The surface this binder covers is mostly loop, with one tyrosine contributed by a helix. It mixes oily side chains with small polar ones and a few acids. It belongs to a bacterial CR-type domain-containing protein; such cysteine-rich domains are best known from DnaJ chaperones, where they bind zinc.

Target sequence: MDWNIIDVKSKIVGQKGEVLTKTVYRCGFCEQTGHMPSRKLAKCPVCLGDGSVTVTPPAVICAYCNGKGSSPINRDITCIVCRGKGIVSIISKDIEMCPTCKGRGRKSGSELSCLTCKGKGVIPSEQGDEND

Starting binder, a minibinder of 81 residues: GLSPEEEMTKYMLYKVLDKFLAGFMSKRKAMRELEKVISENPGASGRVIRQVVKTVRRLFPPEDARDLIDALLRAYRRNPQ

On the target, Ile73, Ile77, Ile80, Val81 and Leu112 offered greasy contact, as did the ring of Tyr64. Ser71, Asn74, Ser110 and Ser113 were polar, while Asp76 and Glu111 carried negative charge. The binder met this surface mainly with its first helix, helped by residues 59 to 61. No binding was measured for anything described here: the structures and the effects of every mutation are computed. At each step, mutations were made in the parent sequence, meaning the best design so far, and were kept only if the prediction improved.

Step 1 combined three mutations: methionine in place of Tyr11, tryptophan in place of Lys19 and phenylalanine in place of Leu59. The set was computed to be highly unfavorable, so the parent sequence stayed unchanged. Tyr11 had packed against the target's Ile77 and Leu59 against its Ile73, while Lys19 only grazed Ile80. The model found no dependable placement for the variant. All three newcomers were oily enough for such neighbors, so the contacts left the failure unexplained.

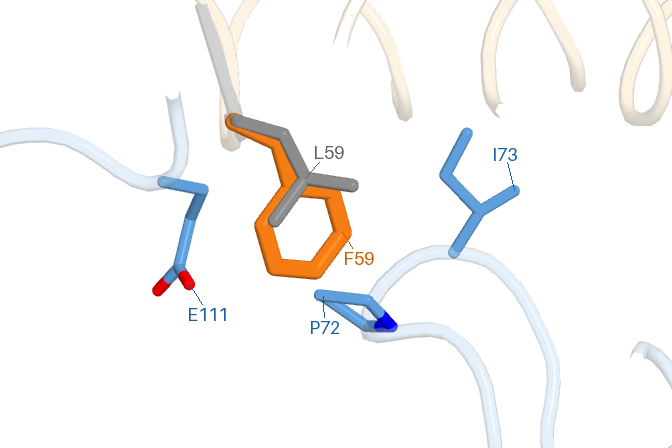
Phenylalanine in place of Leu59, with the old side chain in gray, the new one in orange and the target's Pro72, Ile73 and Glu111 in blue. In every panel, a dashed line is a polar contact in that particular model; only those that persist from model to model count as bonds in the text.

Step 2 put phenylalanine in place of Leu17, threonine in place of Leu21 and glutamine in place of Ala22, all on helix 1. It underperformed the parent sequence by a wide margin in silico and was dropped. Leu21 had lain against the target's Pro72, Ile73, Glu111 and Leu112, and Ala22 against Tyr64 and Ile80; neither arrangement could be modelled reliably afterward. Threonine and glutamine probably suited these largely oily spots poorly, though the set does not separate them from the change at Leu17.

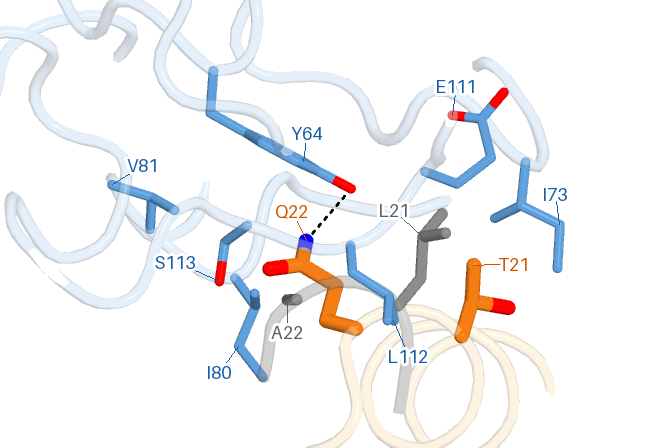
Threonine in place of Leu21 and glutamine in place of Ala22, near the target's Tyr64, Ile73, Ile80, Val81, Glu111, Leu112 and Ser113.

Step 3 brought tryptophan in place of both Tyr11 and Asp18, leucine in place of Ala22 and arginine in place of Leu59. Predicted binding was far weaker, and the parent sequence was retained. Asp18 had hydrogen-bonded to the target's Ser71 and touched Ile77, while Leu59 had rested on Ile73. With no trustworthy pose for the variant, blame could not be assigned; a charged arginine facing Ile73 was one plausible contributor.

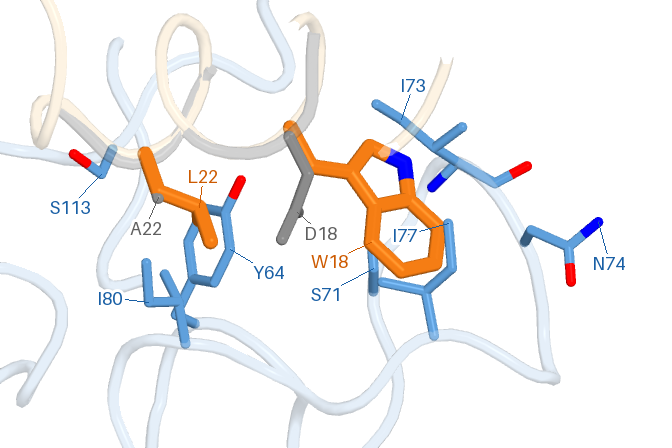
Tryptophan in place of Asp18 and leucine in place of Ala22, drawn on the earlier design's pose with the target's Tyr64, Ser71, Ile73, Asn74, Ile77, Ile80 and Ser113.

In step 4, glutamine came in place of Tyr11, phenylalanine in place of Tyr14 and glutamate in place of Asp64. The modelled interaction became much weaker, and none of the three was kept. Tyr14 had packed on the target's Ile73, Asn74 and Ile77, sharing that last residue with Tyr11, whereas Asp64 made only marginal contact with Leu112. Polar glutamine was likely a poor substitute for an aromatic ring beside Ile77, but its effect was not isolated.

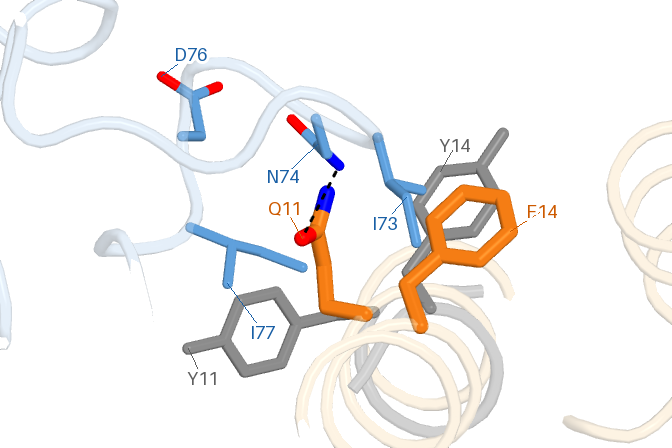
Phenylalanine in place of Tyr14 and glutamine in place of Tyr11, near the target's Ile73, Asn74, Asp76 and Ile77.

Step 5 tested a single mutation, tryptophan in place of Lys19. It was computed to be strongly unfavorable, leaving the parent sequence as it was. Lys19 had scarcely met the target's Ile80, so little contact was at stake, yet the variant gave no reliable pose. An aromatic ring should tolerate an isoleucine neighbor, and the contacts did not show why this one failed here.

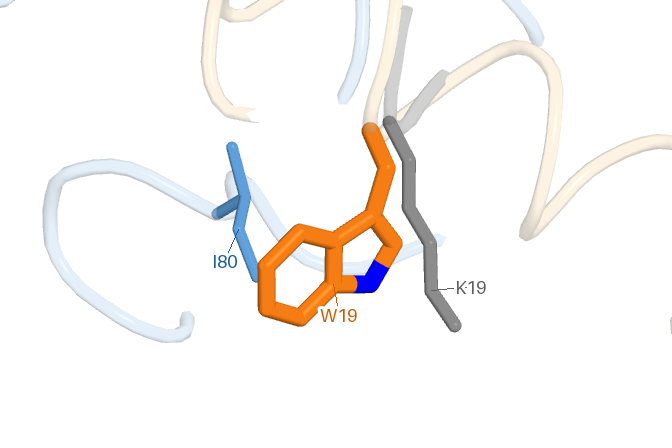
Tryptophan in place of Lys19, near the target's Ile80.

Four helix 1 mutations made up step 6: aspartate in place of Tyr11, tyrosine in place of Asp18, methionine in place of Lys19 and phenylalanine in place of Leu21. Together they greatly underperformed in silico and were discarded. The old contacts with the target's Ile77, Ser71 and the Pro72–Ile73 region could no longer be placed with confidence. Aspartate put a charge where an aromatic ring had met Ile77, which may have hurt, although three other changes came with it.

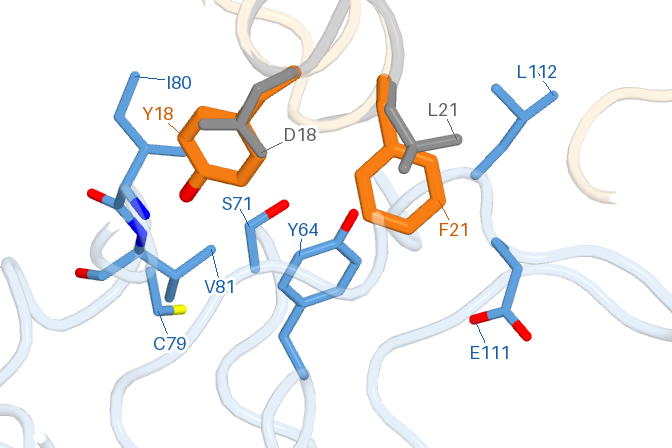
Phenylalanine in place of Leu21 and tyrosine in place of Asp18, drawn on the earlier design's pose with the target's Tyr64, Ser71, Cys79, Ile80, Val81, Glu111 and Leu112.

Step 7 changed one residue, with asparagine in place of Ala22. Predicted binding was far weaker, and alanine remained. Ala22 had packed its small side chain against the target's Tyr64 and Ile80, while its backbone hydrogen-bonded to Ser113. Once asparagine was there, no firm placement emerged. Its polar amide was probably unwelcome between those two largely oily neighbors.

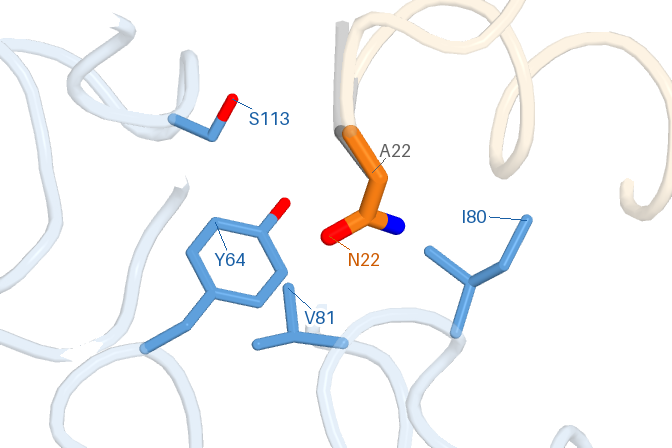
Asparagine in place of Ala22, drawn on the earlier design's pose with the target's Tyr64, Ile80, Val81 and Ser113.

Step 8 placed valine in place of Asp64, on helix 4. It outperformed the parent sequence in silico and became part of it. Asp64 had only brushed the target's Leu112, and Val64 made no lasting contact at all. Elsewhere, the Arg58 side chain gained a hydrogen bond to the backbone of Pro72 and Asp18 packed on Ile73, while Tyr11 lost its packing on Ile77 and Ala22 its packing on Tyr64. These mixed shifts did not clearly account for the gain.

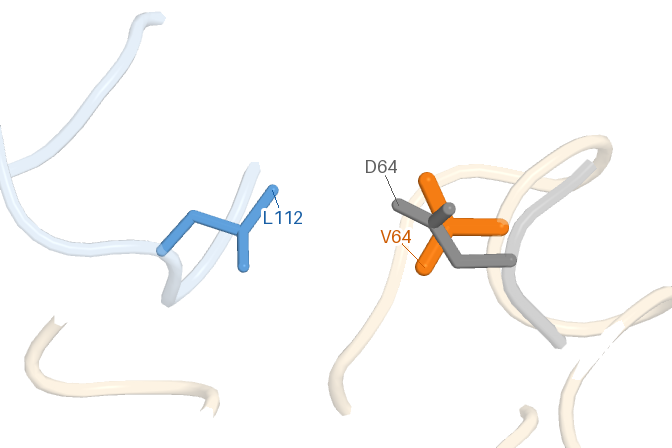
Valine in place of Asp64, near the target's Leu112.

Step 9 returned to helix 1 with serine in place of Asp18. The mutation was computed to be unfavorable, and Asp18 stayed in the parent sequence. Serine preserved the hydrogen bond to the target's Ser71 but lost the packing on Ile73. Other parts of the binder moved too: Tyr11 regained Ile77, while Arg58 lost its hydrogen bonds to the backbone of Pro72 and Ile73. Those losses may have outweighed the gains.

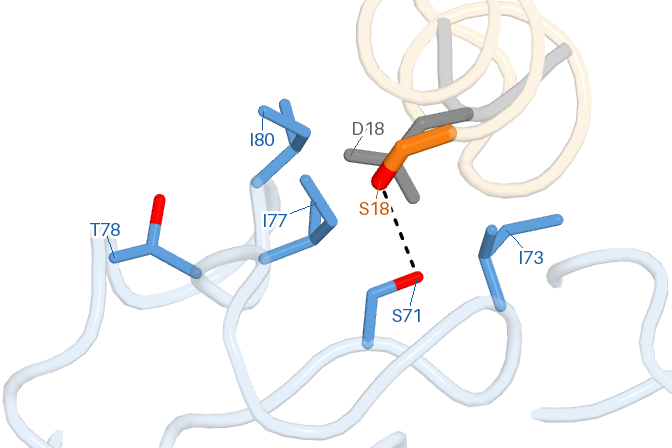
Serine in place of Asp18, near the target's Ser71, Ile73, Ile77, Thr78 and Ile80.

Step 10 joined four mutations: methionine in place of Tyr11, serine in place of Asp18, tryptophan in place of Lys19 and phenylalanine in place of Leu59. The modelled interaction became far stronger, and all four entered the parent sequence. Met11 packed on the target's Asn74, Asp76 and Ile77, where Tyr11 had barely reached Ile77. Ser18 held the bond to Ser71, Trp19 covered Ile80, and Phe59 lay on Pro72, Ile73 and Glu111. The broader contact of Met11 may have helped, but the gain belonged to the set. Three of these mutations had failed together in step 1, without serine at 18 or valine at 64, so their effect depended on the surrounding sequence.

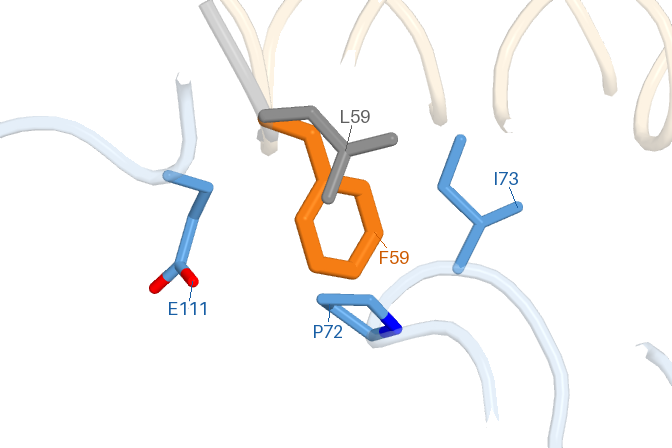
Phenylalanine in place of Leu59, near the target's Pro72, Ile73 and Glu111.

Step 11 tried methionine in place of Ser18. It was computed to be highly unfavorable, so serine was kept. Ser18 had hydrogen-bonded to the target's Ser71, and the model could not place the methionine variant dependably. Methionine's oily side chain could not replace that bond, which likely contributed to the loss.

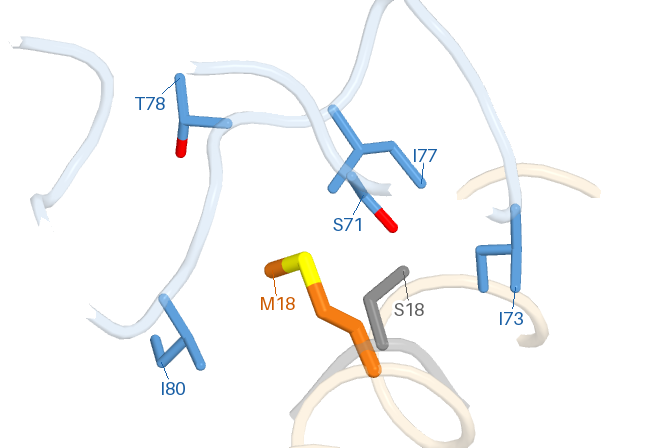
Methionine in place of Ser18, near the target's Ser71, Ile73, Ile77, Thr78 and Ile80.

Step 12 spread its mutations more widely: glutamine in place of Lys15, arginine in place of Ala22, asparagine in place of Thr55 and lysine in place of Phe60. Predicted binding fell sharply, and the parent sequence was unchanged. Lys15 had packed on the target's Ile77, Ala22 on Tyr64 and Ile80, and Phe60 on Leu112; Thr55 was peripheral. The new charges at 22 and 60 faced mainly oily surroundings and were plausible culprits, but neither was tested alone.

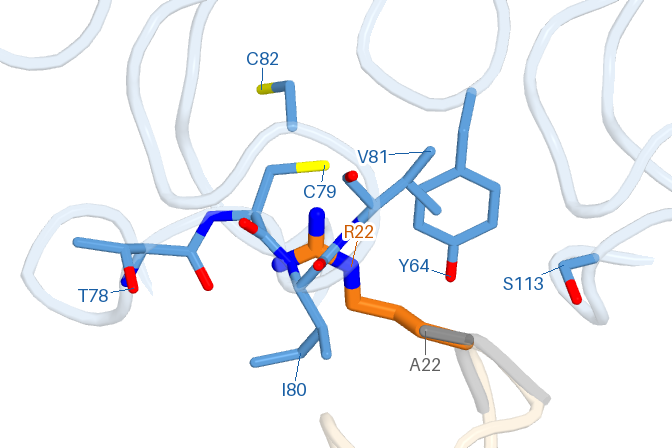
Arginine in place of Ala22, drawn on the earlier design's pose with the target's Tyr64, Thr78, Cys79, Ile80, Val81, Cys82 and Ser113.

In step 13, valine was put in place of Thr9. Predicted binding was essentially unchanged, and threonine stayed. Neither residue had a lasting contact with the target, which probably explains the indifference.

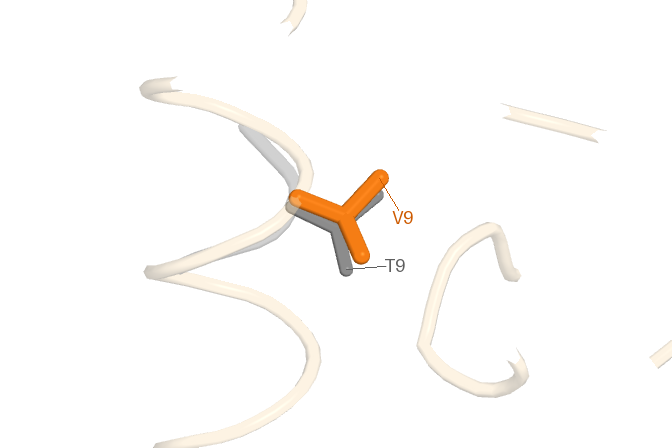
Valine in place of Thr9, with no target residue close enough to be drawn.

Step 14 set valine in place of Leu17, tyrosine in place of Trp19, asparagine in place of Phe59 and phenylalanine in place of Pro61. It underperformed heavily in silico, and the parent sequence was retained. Phe59 had covered the target's Pro72, Ile73 and Glu111, Trp19 had met Ile80, and Pro61 had touched Leu112. No secure pose survived. The small, polar asparagine was likely a weak replacement for phenylalanine, though the other changes could have mattered as much.

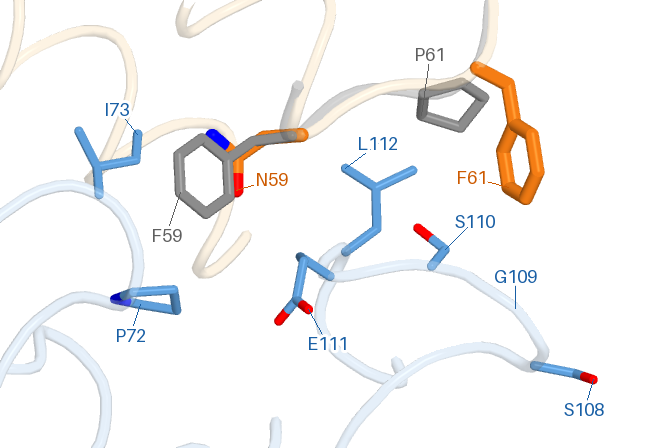
Phenylalanine in place of Pro61 and asparagine in place of Phe59, drawn on the earlier design's pose with the target's Pro72, Ile73, Ser108, Gly109, Ser110, Glu111 and Leu112.

Step 15 introduced valine in place of Tyr14, tyrosine in place of Leu21, glutamate in place of Ala22 and tryptophan in place of Phe24. The modelled interaction weakened greatly, and nothing was carried forward. These positions had touched the target's Ile73, Ile77, Pro72, Leu112, Tyr64, Ile80 and Val81 among them, so much of the interface was disturbed at once. Glutamate's charge probably sat badly beside Tyr64 and Ile80, but it was one change of four.

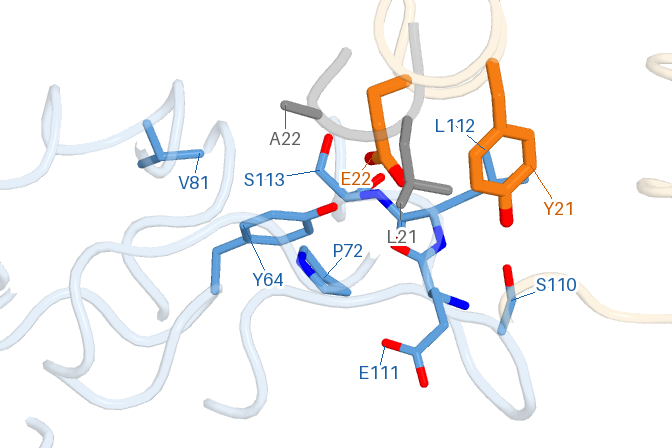
Tyrosine in place of Leu21 and glutamate in place of Ala22, drawn on the earlier design's pose with the target's Tyr64, Pro72, Val81, Ser110, Glu111, Leu112 and Ser113.

Step 16 made just one mutation, glycine in place of Ala22. It was computed to be far less favorable than the parent sequence, and alanine remained. The backbone hydrogen bond to the target's Ser113 persisted, but packing on Tyr64 and Ile80 disappeared. Glycine has no side chain to fill that space, the likely reason for the loss.

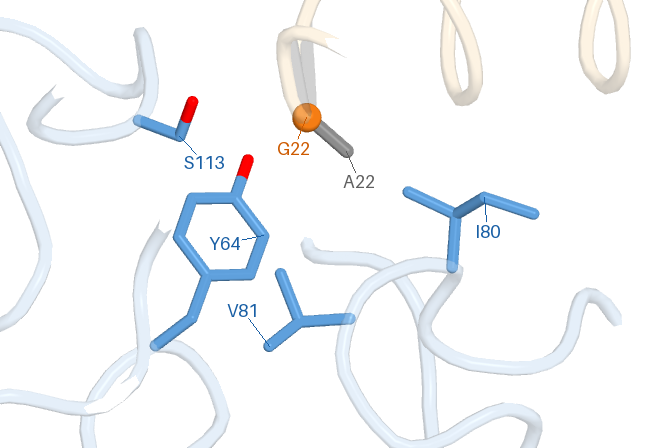
Glycine in place of Ala22, near the target's Tyr64, Ile80, Val81 and Ser113.

Step 17 tested valine in place of Met11. Predicted binding was much weaker, and methionine was kept. Met11 had packed on the target's Asn74, Asp76 and Ile77; valine only skimmed Ile77. Its shorter side chain probably could not span the same patch.

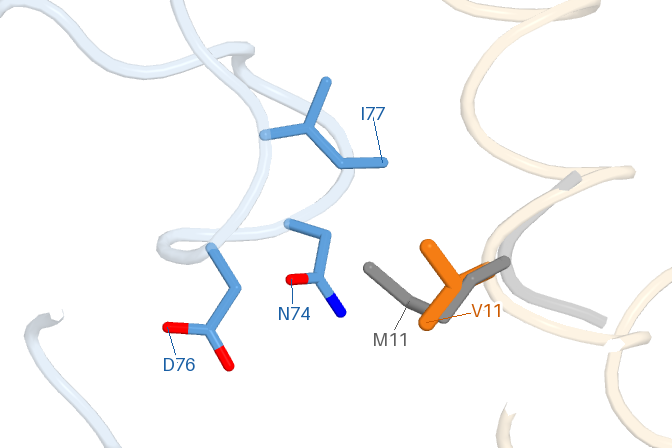
Valine in place of Met11, near the target's Asn74, Asp76 and Ile77.

Step 18 placed leucine in place of both Tyr14 and Lys15, valine in place of Leu21 and tyrosine in place of Pro61. This set also fell far below the parent sequence in silico and was rejected. Tyr14 and Lys15 had both packed on the target's Ile77, and Leu21 had bridged Pro72, Ile73, Glu111 and Leu112. Valine's smaller side chain may have filled that last site less well, but the absence of a credible pose left the cause open.

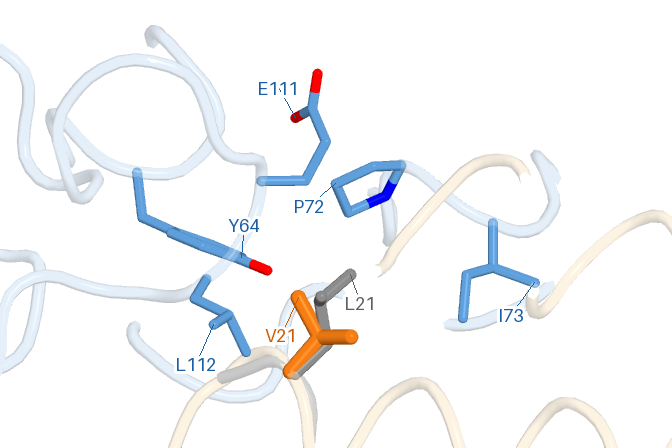
Valine in place of Leu21, drawn on the earlier design's pose with the target's Tyr64, Pro72, Ile73, Glu111 and Leu112.

Step 19 combined methionine in place of Ala22, arginine in place of Lys29 and aspartate in place of Val64, the last restoring the starting residue. The set was computed to be favorable and was taken into the parent sequence. Met22 packed on the target's Tyr64, Ser71, Cys79 and Ile80 and kept the backbone bond to Ser113. Arg29 touched nothing, Asp64 barely met Leu112, and Phe59 gave up Glu111. Met22's larger oily surface was the likeliest source of the gain, though it was never tested alone.

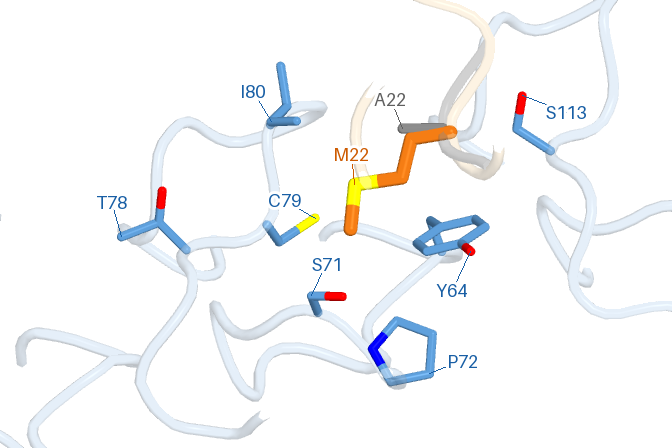
Methionine in place of Ala22, near the target's Tyr64, Ser71, Pro72, Thr78, Cys79, Ile80 and Ser113.

The design from step 19 was the best overall, with predicted binding far stronger than at the start: GLSPEEEMTKMMLYKVLSWFLMGFMSKRRAMRELEKVISENPGASGRVIRQVVKTVRRFFPPEDARDLIDALLRAYRRNPQ

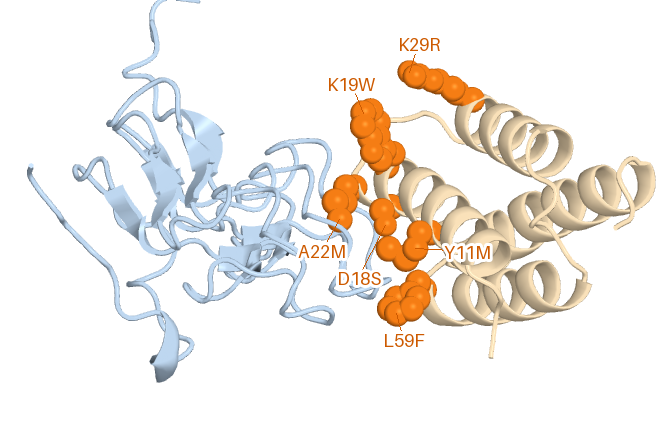
The whole final complex, with the target in pale blue, the binder in pale orange and the side chains that differ from the start as orange spheres.

Taken together, the predictions favored a binder whose first helix carried most of the interface, with residues 59 to 61 and Phe24 adding oily contact. Position 22 gave the clearest lesson. It needed an uncharged, oily side chain beside the target's Tyr64 and Ile80: asparagine and glycine each failed alone, and methionine appeared in an improving set. Leucine failed there too, but only in company, so oiliness alone was no guarantee. Position 11 favored a long, flexible methionine in the later designs, where valine was too short.

Position 18 favored a small polar residue able to hydrogen-bond to the target's Ser71. Methionine failed there alone, while the choice between aspartate and serine depended on the rest of the sequence. Tryptophan at 19 and phenylalanine at 59 belonged to the strongest improvement, over Ile80 and over Pro72 and Ile73, but both had also appeared in failures on the starting design. They were best treated as parts of a matched set.

Leu21, Tyr14, Lys15, Phe24, Phe60 and Pro61 were replaced only in losing groups, so keeping them was the cautious choice rather than a proven need. Position 64 stayed unsettled, since valine helped alone and aspartate returned in a later gain. The main things to avoid were polar or missing side chains at 22, a short one at 11 and the loss of the hydrogen-bonding group at 18. Charge facing the oily patches was also suspect, though it was tested only in combinations.